The target was a protein adenylyltransferase, possibly a single domain of it, with the sequence: MKNKEIEDIKKKILKILKKNKVVRAGIFGSFARGEQRKNSDIDILIETSRPLGFEFVGIQFELEDKLGKKVDLLTYKSIHPLLRERILNEEIRII

The starting design was a 92-residue minibinder with the sequence: MSEESKRKLEEFKKKLKKAINDILDEKDPLDFTKEDLENALDYLGSLSVFFVRQSDDPELQKAIREVYRELVKEFQKEFEKRKKKKEEEENQ

The binder's second helix ran from target Pro51 and Phe54, past Leu74 and Ser78, to Leu83, Ile87 and Glu90. Its third helix also met target Phe54 and faced an acidic patch formed by Asp41, Asp43, Glu64 and Asp72. All structures were computed, and every statement about binding is a prediction drawn from a modeled interface, not a measurement. Each mutant was made from, and compared with, the best design so far, termed the incumbent.

S46V replaced binder Ser46, which lightly brushed target Ser78 and His80 from the second helix. The mutant underperformed in silico. It could not be placed reliably on the target, so poor tolerance of a branched, nonpolar side chain here was only a tentative explanation.

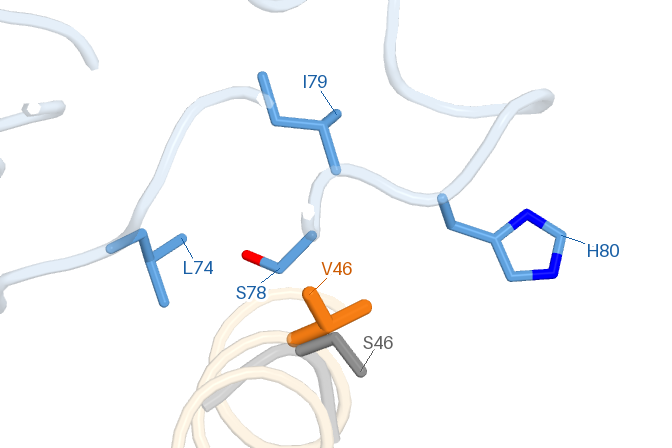
S46V is shown near target Ser78 and His80, with the old side chain gray, the new one orange and target residues blue. Here and below, any dashes link polar atoms that lie close in one sampled model; only those that persist from model to model count as bonds in the text.

S46Y put an aromatic ring in place of the same serine, beside target Ser78 and His80. This substitution was predicted to be harmful. Again no dependable binding mode emerged; the position may have lacked room for a larger residue.

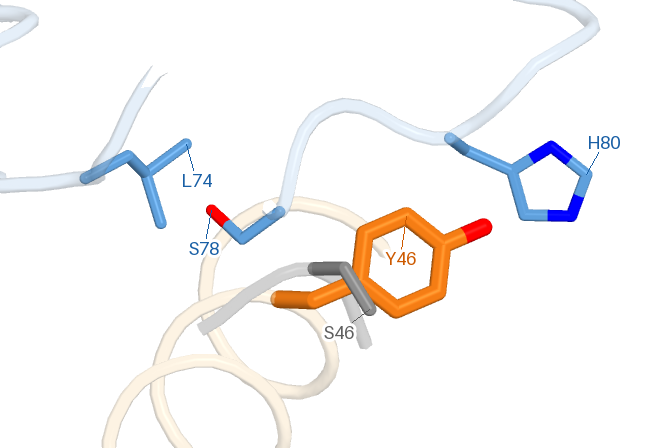
S46Y is shown with target Leu74, Ser78 and His80.

L41W enlarged binder Leu41, a second-helix residue resting against target Phe54 and Val57. In silico, the mutant underperformed the starting design. Its placement was too uncertain to assign contacts, but the indole was plausibly too bulky for the space that leucine filled.

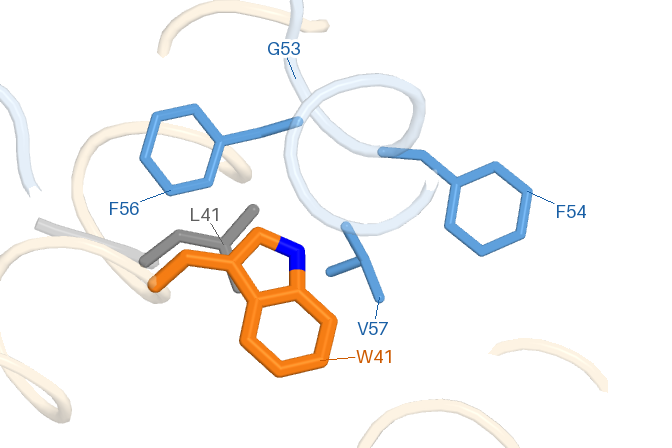
L41W is shown with target Phe54, Phe56 and Val57.

R53Y altered binder Arg53, on the second helix, which lay against target Leu83 and Ile87 and formed a salt bridge with Glu90, close to the like charge of Arg33. The mutant outperformed the starting design in silico and became the incumbent. Tyrosine kept both hydrophobic contacts, added target Arg86 and hydrogen-bonded to Glu90, although binder Lys34 lost touch with target Leu52. Ring packing and relief of charge repulsion probably outweighed the lost salt bridge.

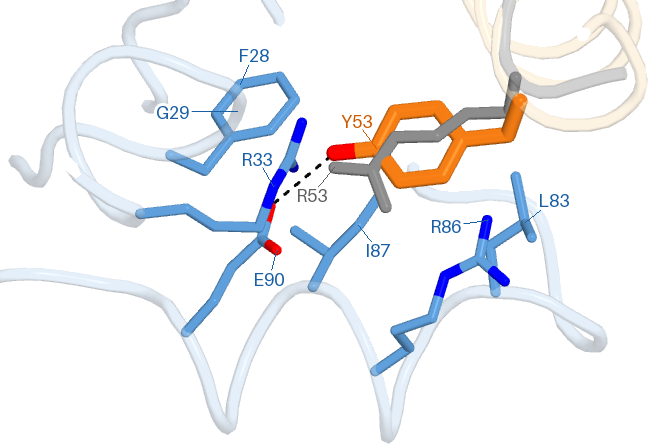
R53Y is shown with target Arg33, Leu83, Arg86, Ile87 and Glu90.

L41I exchanged binder Leu41, which in the new incumbent leaned on target Phe54, for its isomer. The change was predicted to be harmless but offered no advantage and was not kept. Isoleucine touched target Phe54 and Phe56, suggesting that the site accepted either aliphatic shape more readily than the bulk of tryptophan.

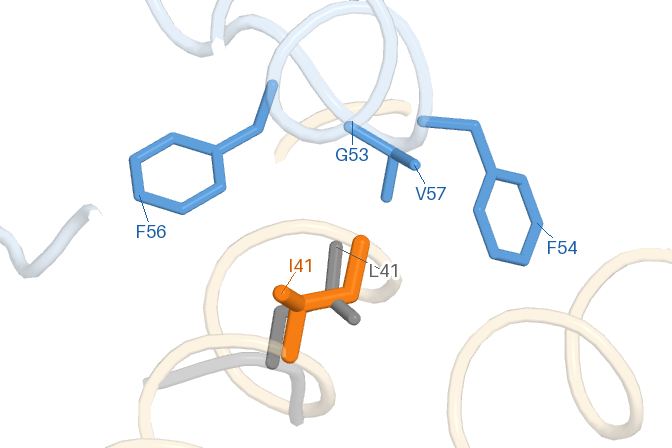
L41I is shown beside target Phe54 and Phe56.

N39D placed a negative charge on the second helix, where binder Asn39 hydrogen-bonded to target Lys77. The mutant roughly matched the incumbent in silico, and asparagine stayed. Aspartate formed a salt bridge with the same lysine, an attraction perhaps offset by the cost of drawing a charge out of water.

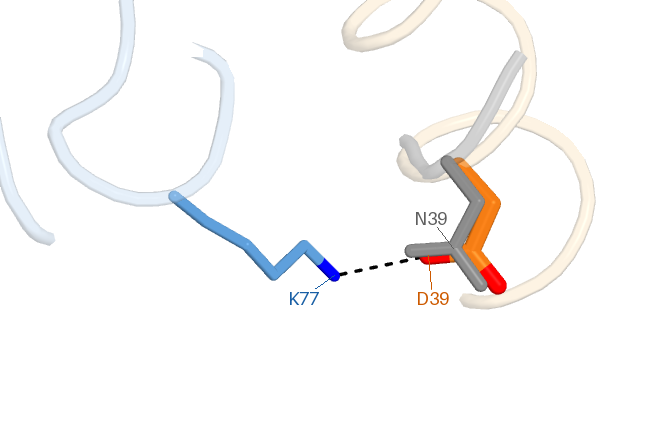
N39D is shown beside target Lys77.

G45A added a methyl group to binder Gly45, which grazed target Leu74 from within the second helix. The mutant outperformed the incumbent by a wide margin in silico, and Ala45 was carried forward with Tyr53. Alanine itself only skimmed target Leu73 and Leu74, but binder Glu38 now packed against target Lys77, binder Ser46 hydrogen-bonded to the backbone of target Ser78, and binder Phe50 reached target Leu82. Because alanine favors helical structure far more than glycine does, it may have steadied the helix and seated its neighbors better.

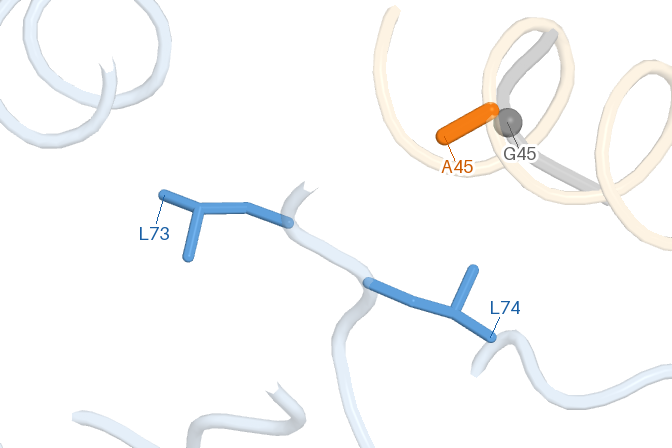
G45A is shown with target Leu73 and Leu74.

E35Q neutralized binder Glu35, a second-helix residue in contact with target Pro51. The substitution was predicted to be harmful. Glutamine met the same proline, so the contacts did not explain the result; weaker long-range attraction to basic target residues was one possibility.

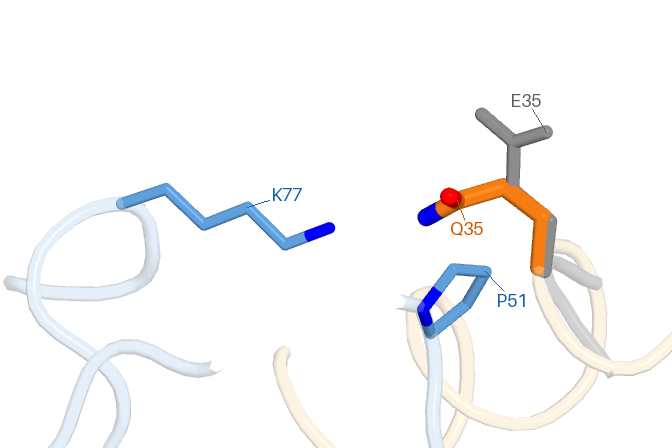
E35Q is shown with target Pro51 and Lys77.

R69K changed binder Arg69, on the third helix, which formed salt bridges with target Asp41, Glu64 and Asp72 and lay along Lys70. The mutant underperformed severely in silico. Lysine retained target Glu64 and Asp72 and hydrogen-bonded to the Val71 backbone, but lost Asp41 and Lys70. Binder Ser46 also disengaged from target Ser78, and binder Glu38 no longer packed against target Lys77. The broad guanidinium group apparently spanned the acidic patch as a single amine could not.

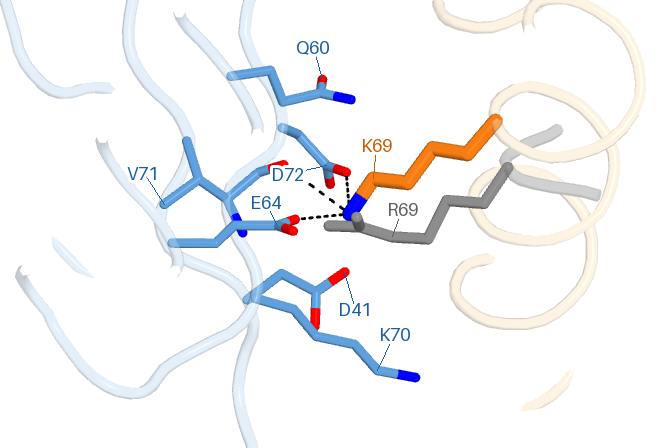
R69K is shown with target Asp41, Glu64, Lys70, Val71 and Asp72.

Y53H introduced a smaller ring at binder Tyr53, which by then contacted target Phe28, Leu83, Arg86, Ile87 and Glu90 and hydrogen-bonded to Glu90 and the Gly29 backbone. It was predicted to be very harmful. Histidine touched only target Leu83, probably being too short and polar to fill the site or reach the hydrogen-bond partners.

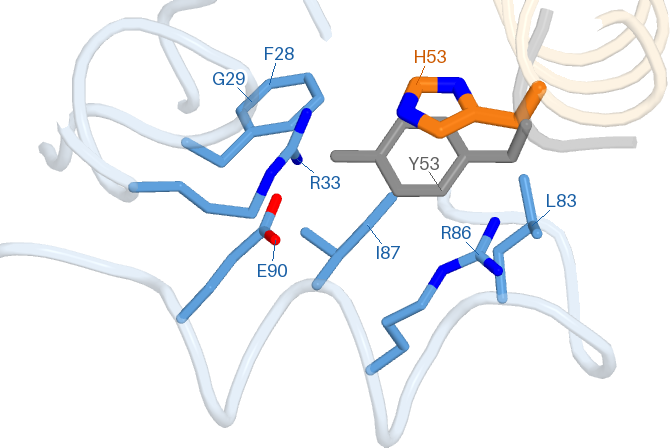
Y53H is shown with target Phe28, Gly29, Leu83, Ile87 and Glu90.

Q76V replaced binder Gln76, one of the third-helix residues against target Phe54. The mutant probably underperformed in silico and was set aside. Valine still met that ring, as did binder Glu80, and binder Leu41 gained target Phe56 and Val57, while binder Lys73 lost target Phe61. These mixed changes gave no clear explanation, although valine's lower helix propensity may have contributed.

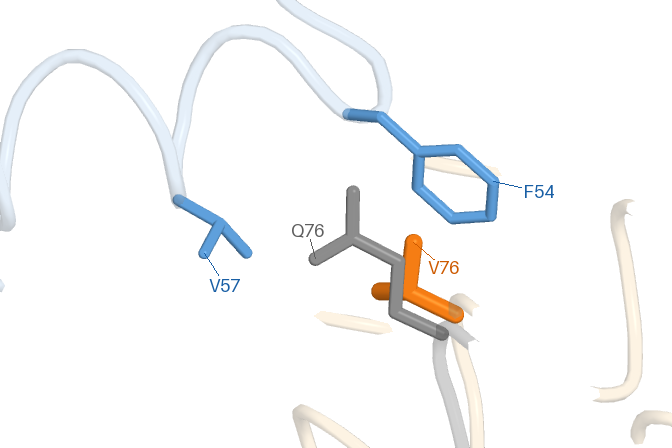
Q76V is shown with target Phe54 and Val57.

F75W widened the ring of binder Phe75, which also rested on target Phe54 from the third helix. The incumbent outperformed this mutant in silico. Tryptophan kept the same partner and found no other, so its added bulk may simply have fitted less well.

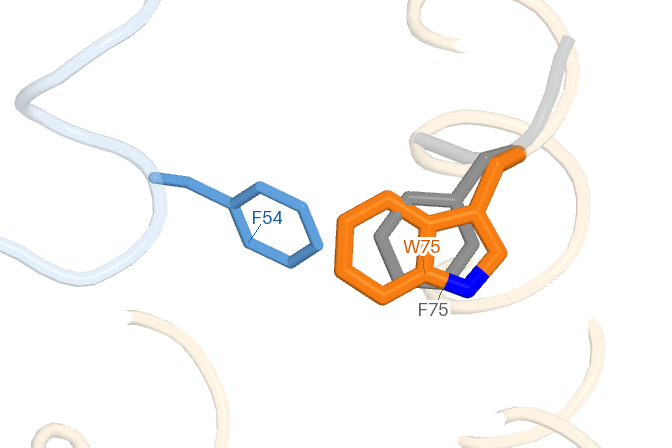
F75W is shown beside target Phe54.

Y53R restored the starting residue in place of binder Tyr53, with its packing around target Phe28, Leu83 and Ile87 and its hydrogen bonds to Gly29 and Glu90. The reversion was predicted to be strongly harmful. Arginine formed a salt bridge with target Glu90 but packed only against Leu83 and again approached Arg33, while binder Ser46 lost its hydrogen bond to target Ser78. This supported the inference that the site preferred a large, neutral ring.

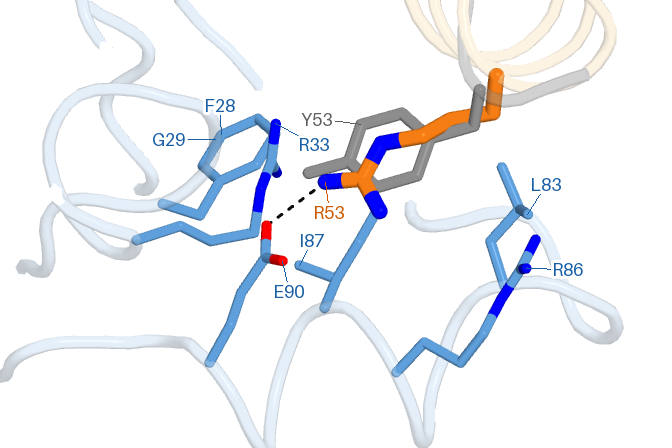
Y53R is shown with target Phe28, Arg33, Leu83 and Glu90.

S46Y was next made in the background of R53Y/G45A, where binder Ser46 sat against target Ser78 and hydrogen-bonded to its backbone. The mutant greatly underperformed in silico. Tyrosine instead packed against and hydrogen-bonded to target His80, while binder Phe50 lost target Leu82 and Leu83 and binder Tyr53 lost target Phe28. The ring seemed to displace this end of the helix, consistent with both earlier enlargements of the serine.

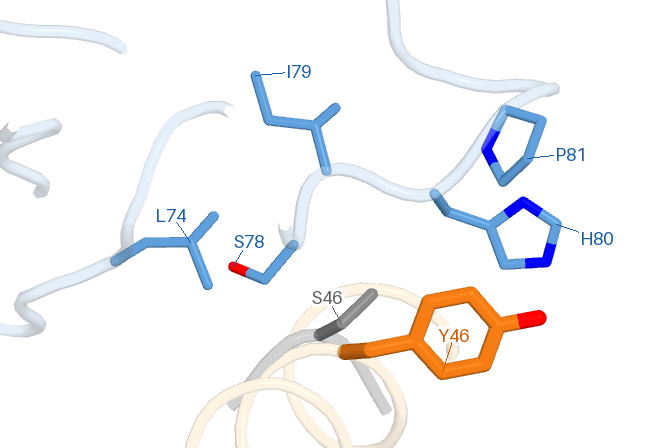
S46Y is shown with target Ser78, Ile79, His80 and Pro81.

R65Y removed the charge of binder Arg65, a third-helix residue that touched target Asp41 and formed salt bridges with Asp43 and Asp72. The substitution was predicted to be highly harmful. No trustworthy bound arrangement was obtained, but a neutral ring would presumably have left these clustered carboxylates short of a countercharge.

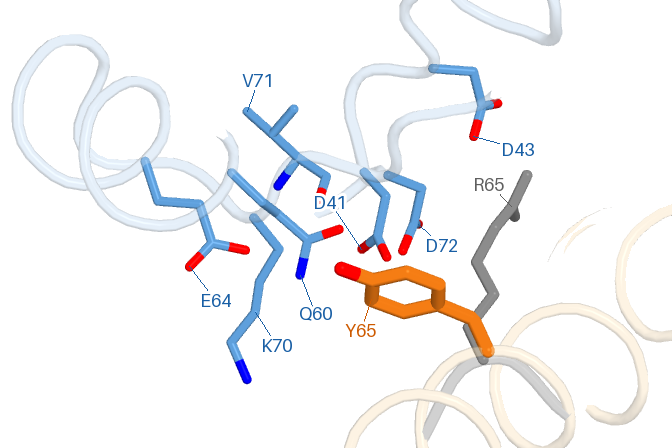
R65Y is overlaid on the incumbent's pose, near target Asp41, Asp43 and Asp72.

F75A cut binder Phe75, a packing partner of target Phe54, back to a methyl group. In silico, the mutant underperformed by a large margin. Alanine made no consistent contact with the target, and binder Lys73 parted from target Phe61. Together with F75W, this suggested that phenylalanine was close to the preferred size, with too little volume costing more than too much.

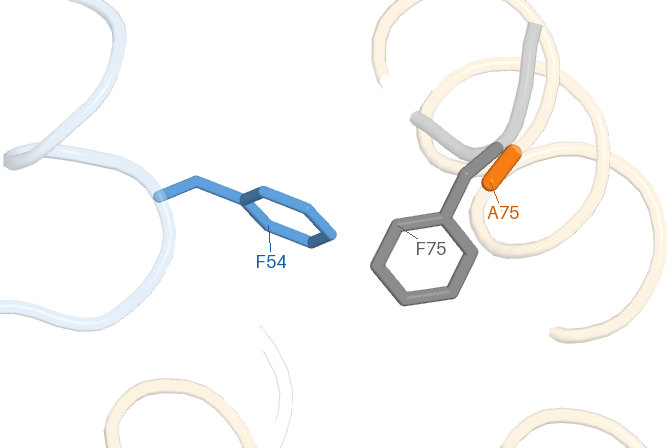
F75A is shown beside target Phe54.

D42A truncated binder Asp42, on the second helix, which contacted target Thr75 and Ser78, hydrogen-bonded to Thr75 and formed a salt bridge with Lys77. The change was predicted to be harmless, though not helpful, and aspartate was retained. Alanine made only glancing contact with target Thr75 and Ser78, and binder Ser46 stopped packing against the latter. The aspartate's polar bonds may have done little more than repay its desolvation.

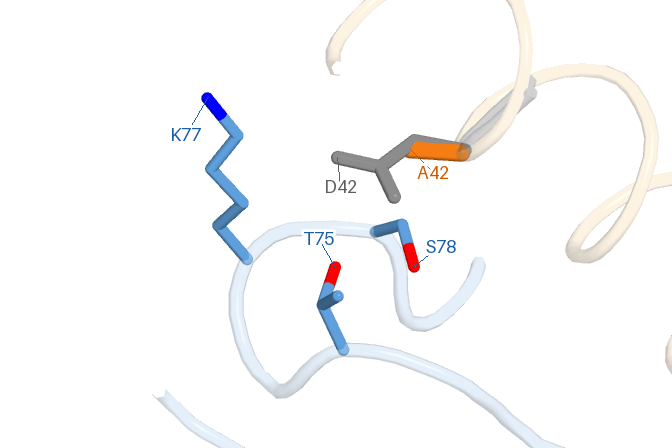
D42A is shown with target Thr75, Lys77 and Ser78.

F79Y added a hydroxyl to binder Phe79, another third-helix neighbor of target Phe54. The mutant was about level with the incumbent in silico and was not adopted. Tyrosine preserved the ring contact, and its hydroxyl, having no target partner, probably faced solvent.

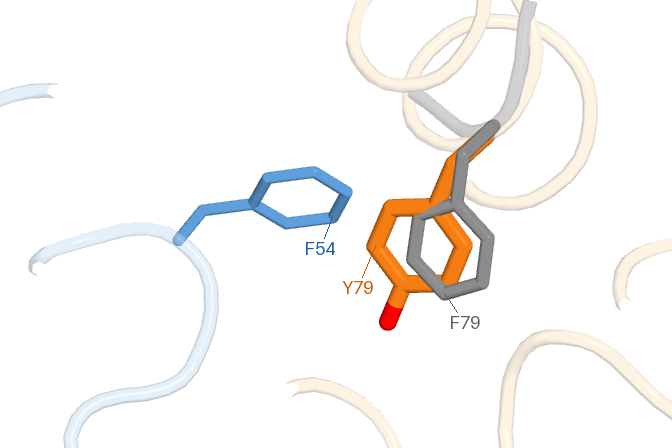
F79Y is shown beside target Phe54.

E38S shortened binder Glu38, a second-helix residue that lay against target Pro51 and Lys77, formed a salt bridge with that lysine and hydrogen-bonded to the Leu52 backbone. The substitution was predicted to be very helpful, and the mutant became the incumbent. Serine gave up target Lys77, kept Pro51 and hydrogen-bonded to the backbones of both Leu52 and Gly53, while binder Leu41 gained target Phe56. The short side chain likely let the helix settle closer to this target loop.

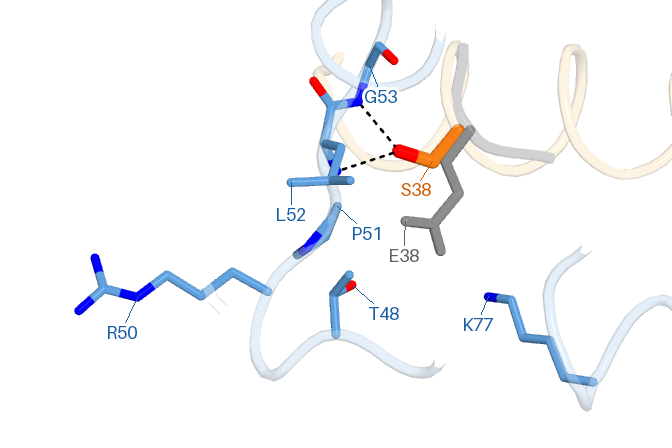
E38S is shown with target Pro51, Leu52, Gly53 and Lys77.

The best design overall, E38S/G45A/R53Y, far outperformed the starting design in silico and had a confidently modeled interface. Its sequence was: MSEESKRKLEEFKKKLKKAINDILDEKDPLDFTKEDLSNALDYLASLSVFFVYQSDDPELQKAIREVYRELVKEFQKEFEKRKKKKEEEENQ

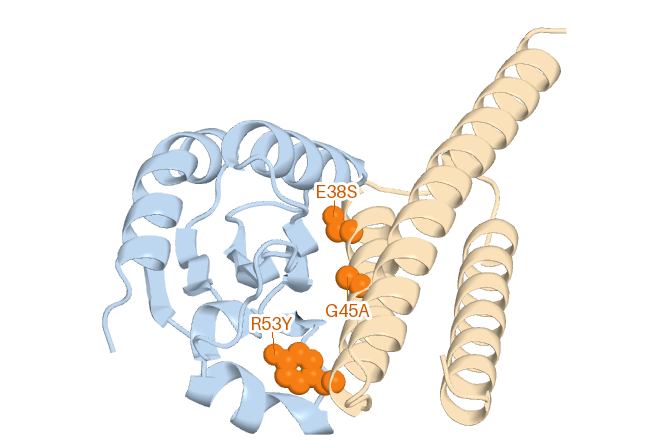
The final complex is shown with the target pale blue, the binder pale orange and the E38S/G45A/R53Y side chains as orange spheres.

On the binder's second helix, the predictions favored small residues along the target surface: serine at 38 and 46 to hydrogen-bond to the target backbone, and alanine over glycine at 45. They also favored a medium aliphatic residue at 41 and tyrosine at 53, whose ring packed around target Leu83 and Ile87 while its hydroxyl could reach Gly29 and Glu90. On the third helix, they favored arginine at 65 and 69 against the target's acidic patch, and phenylalanine at 75 against target Phe54. Binder Glu35, and probably Gln76, were better left alone, whereas positions 39, 42 and 79 each tolerated the one alternative tried. The changes to avoid in the binder were larger residues at 46, tryptophan at 41 or 75, alanine at 75, arginine or histidine at 53, and replacement of either arginine facing the acidic patch, even by lysine at 69.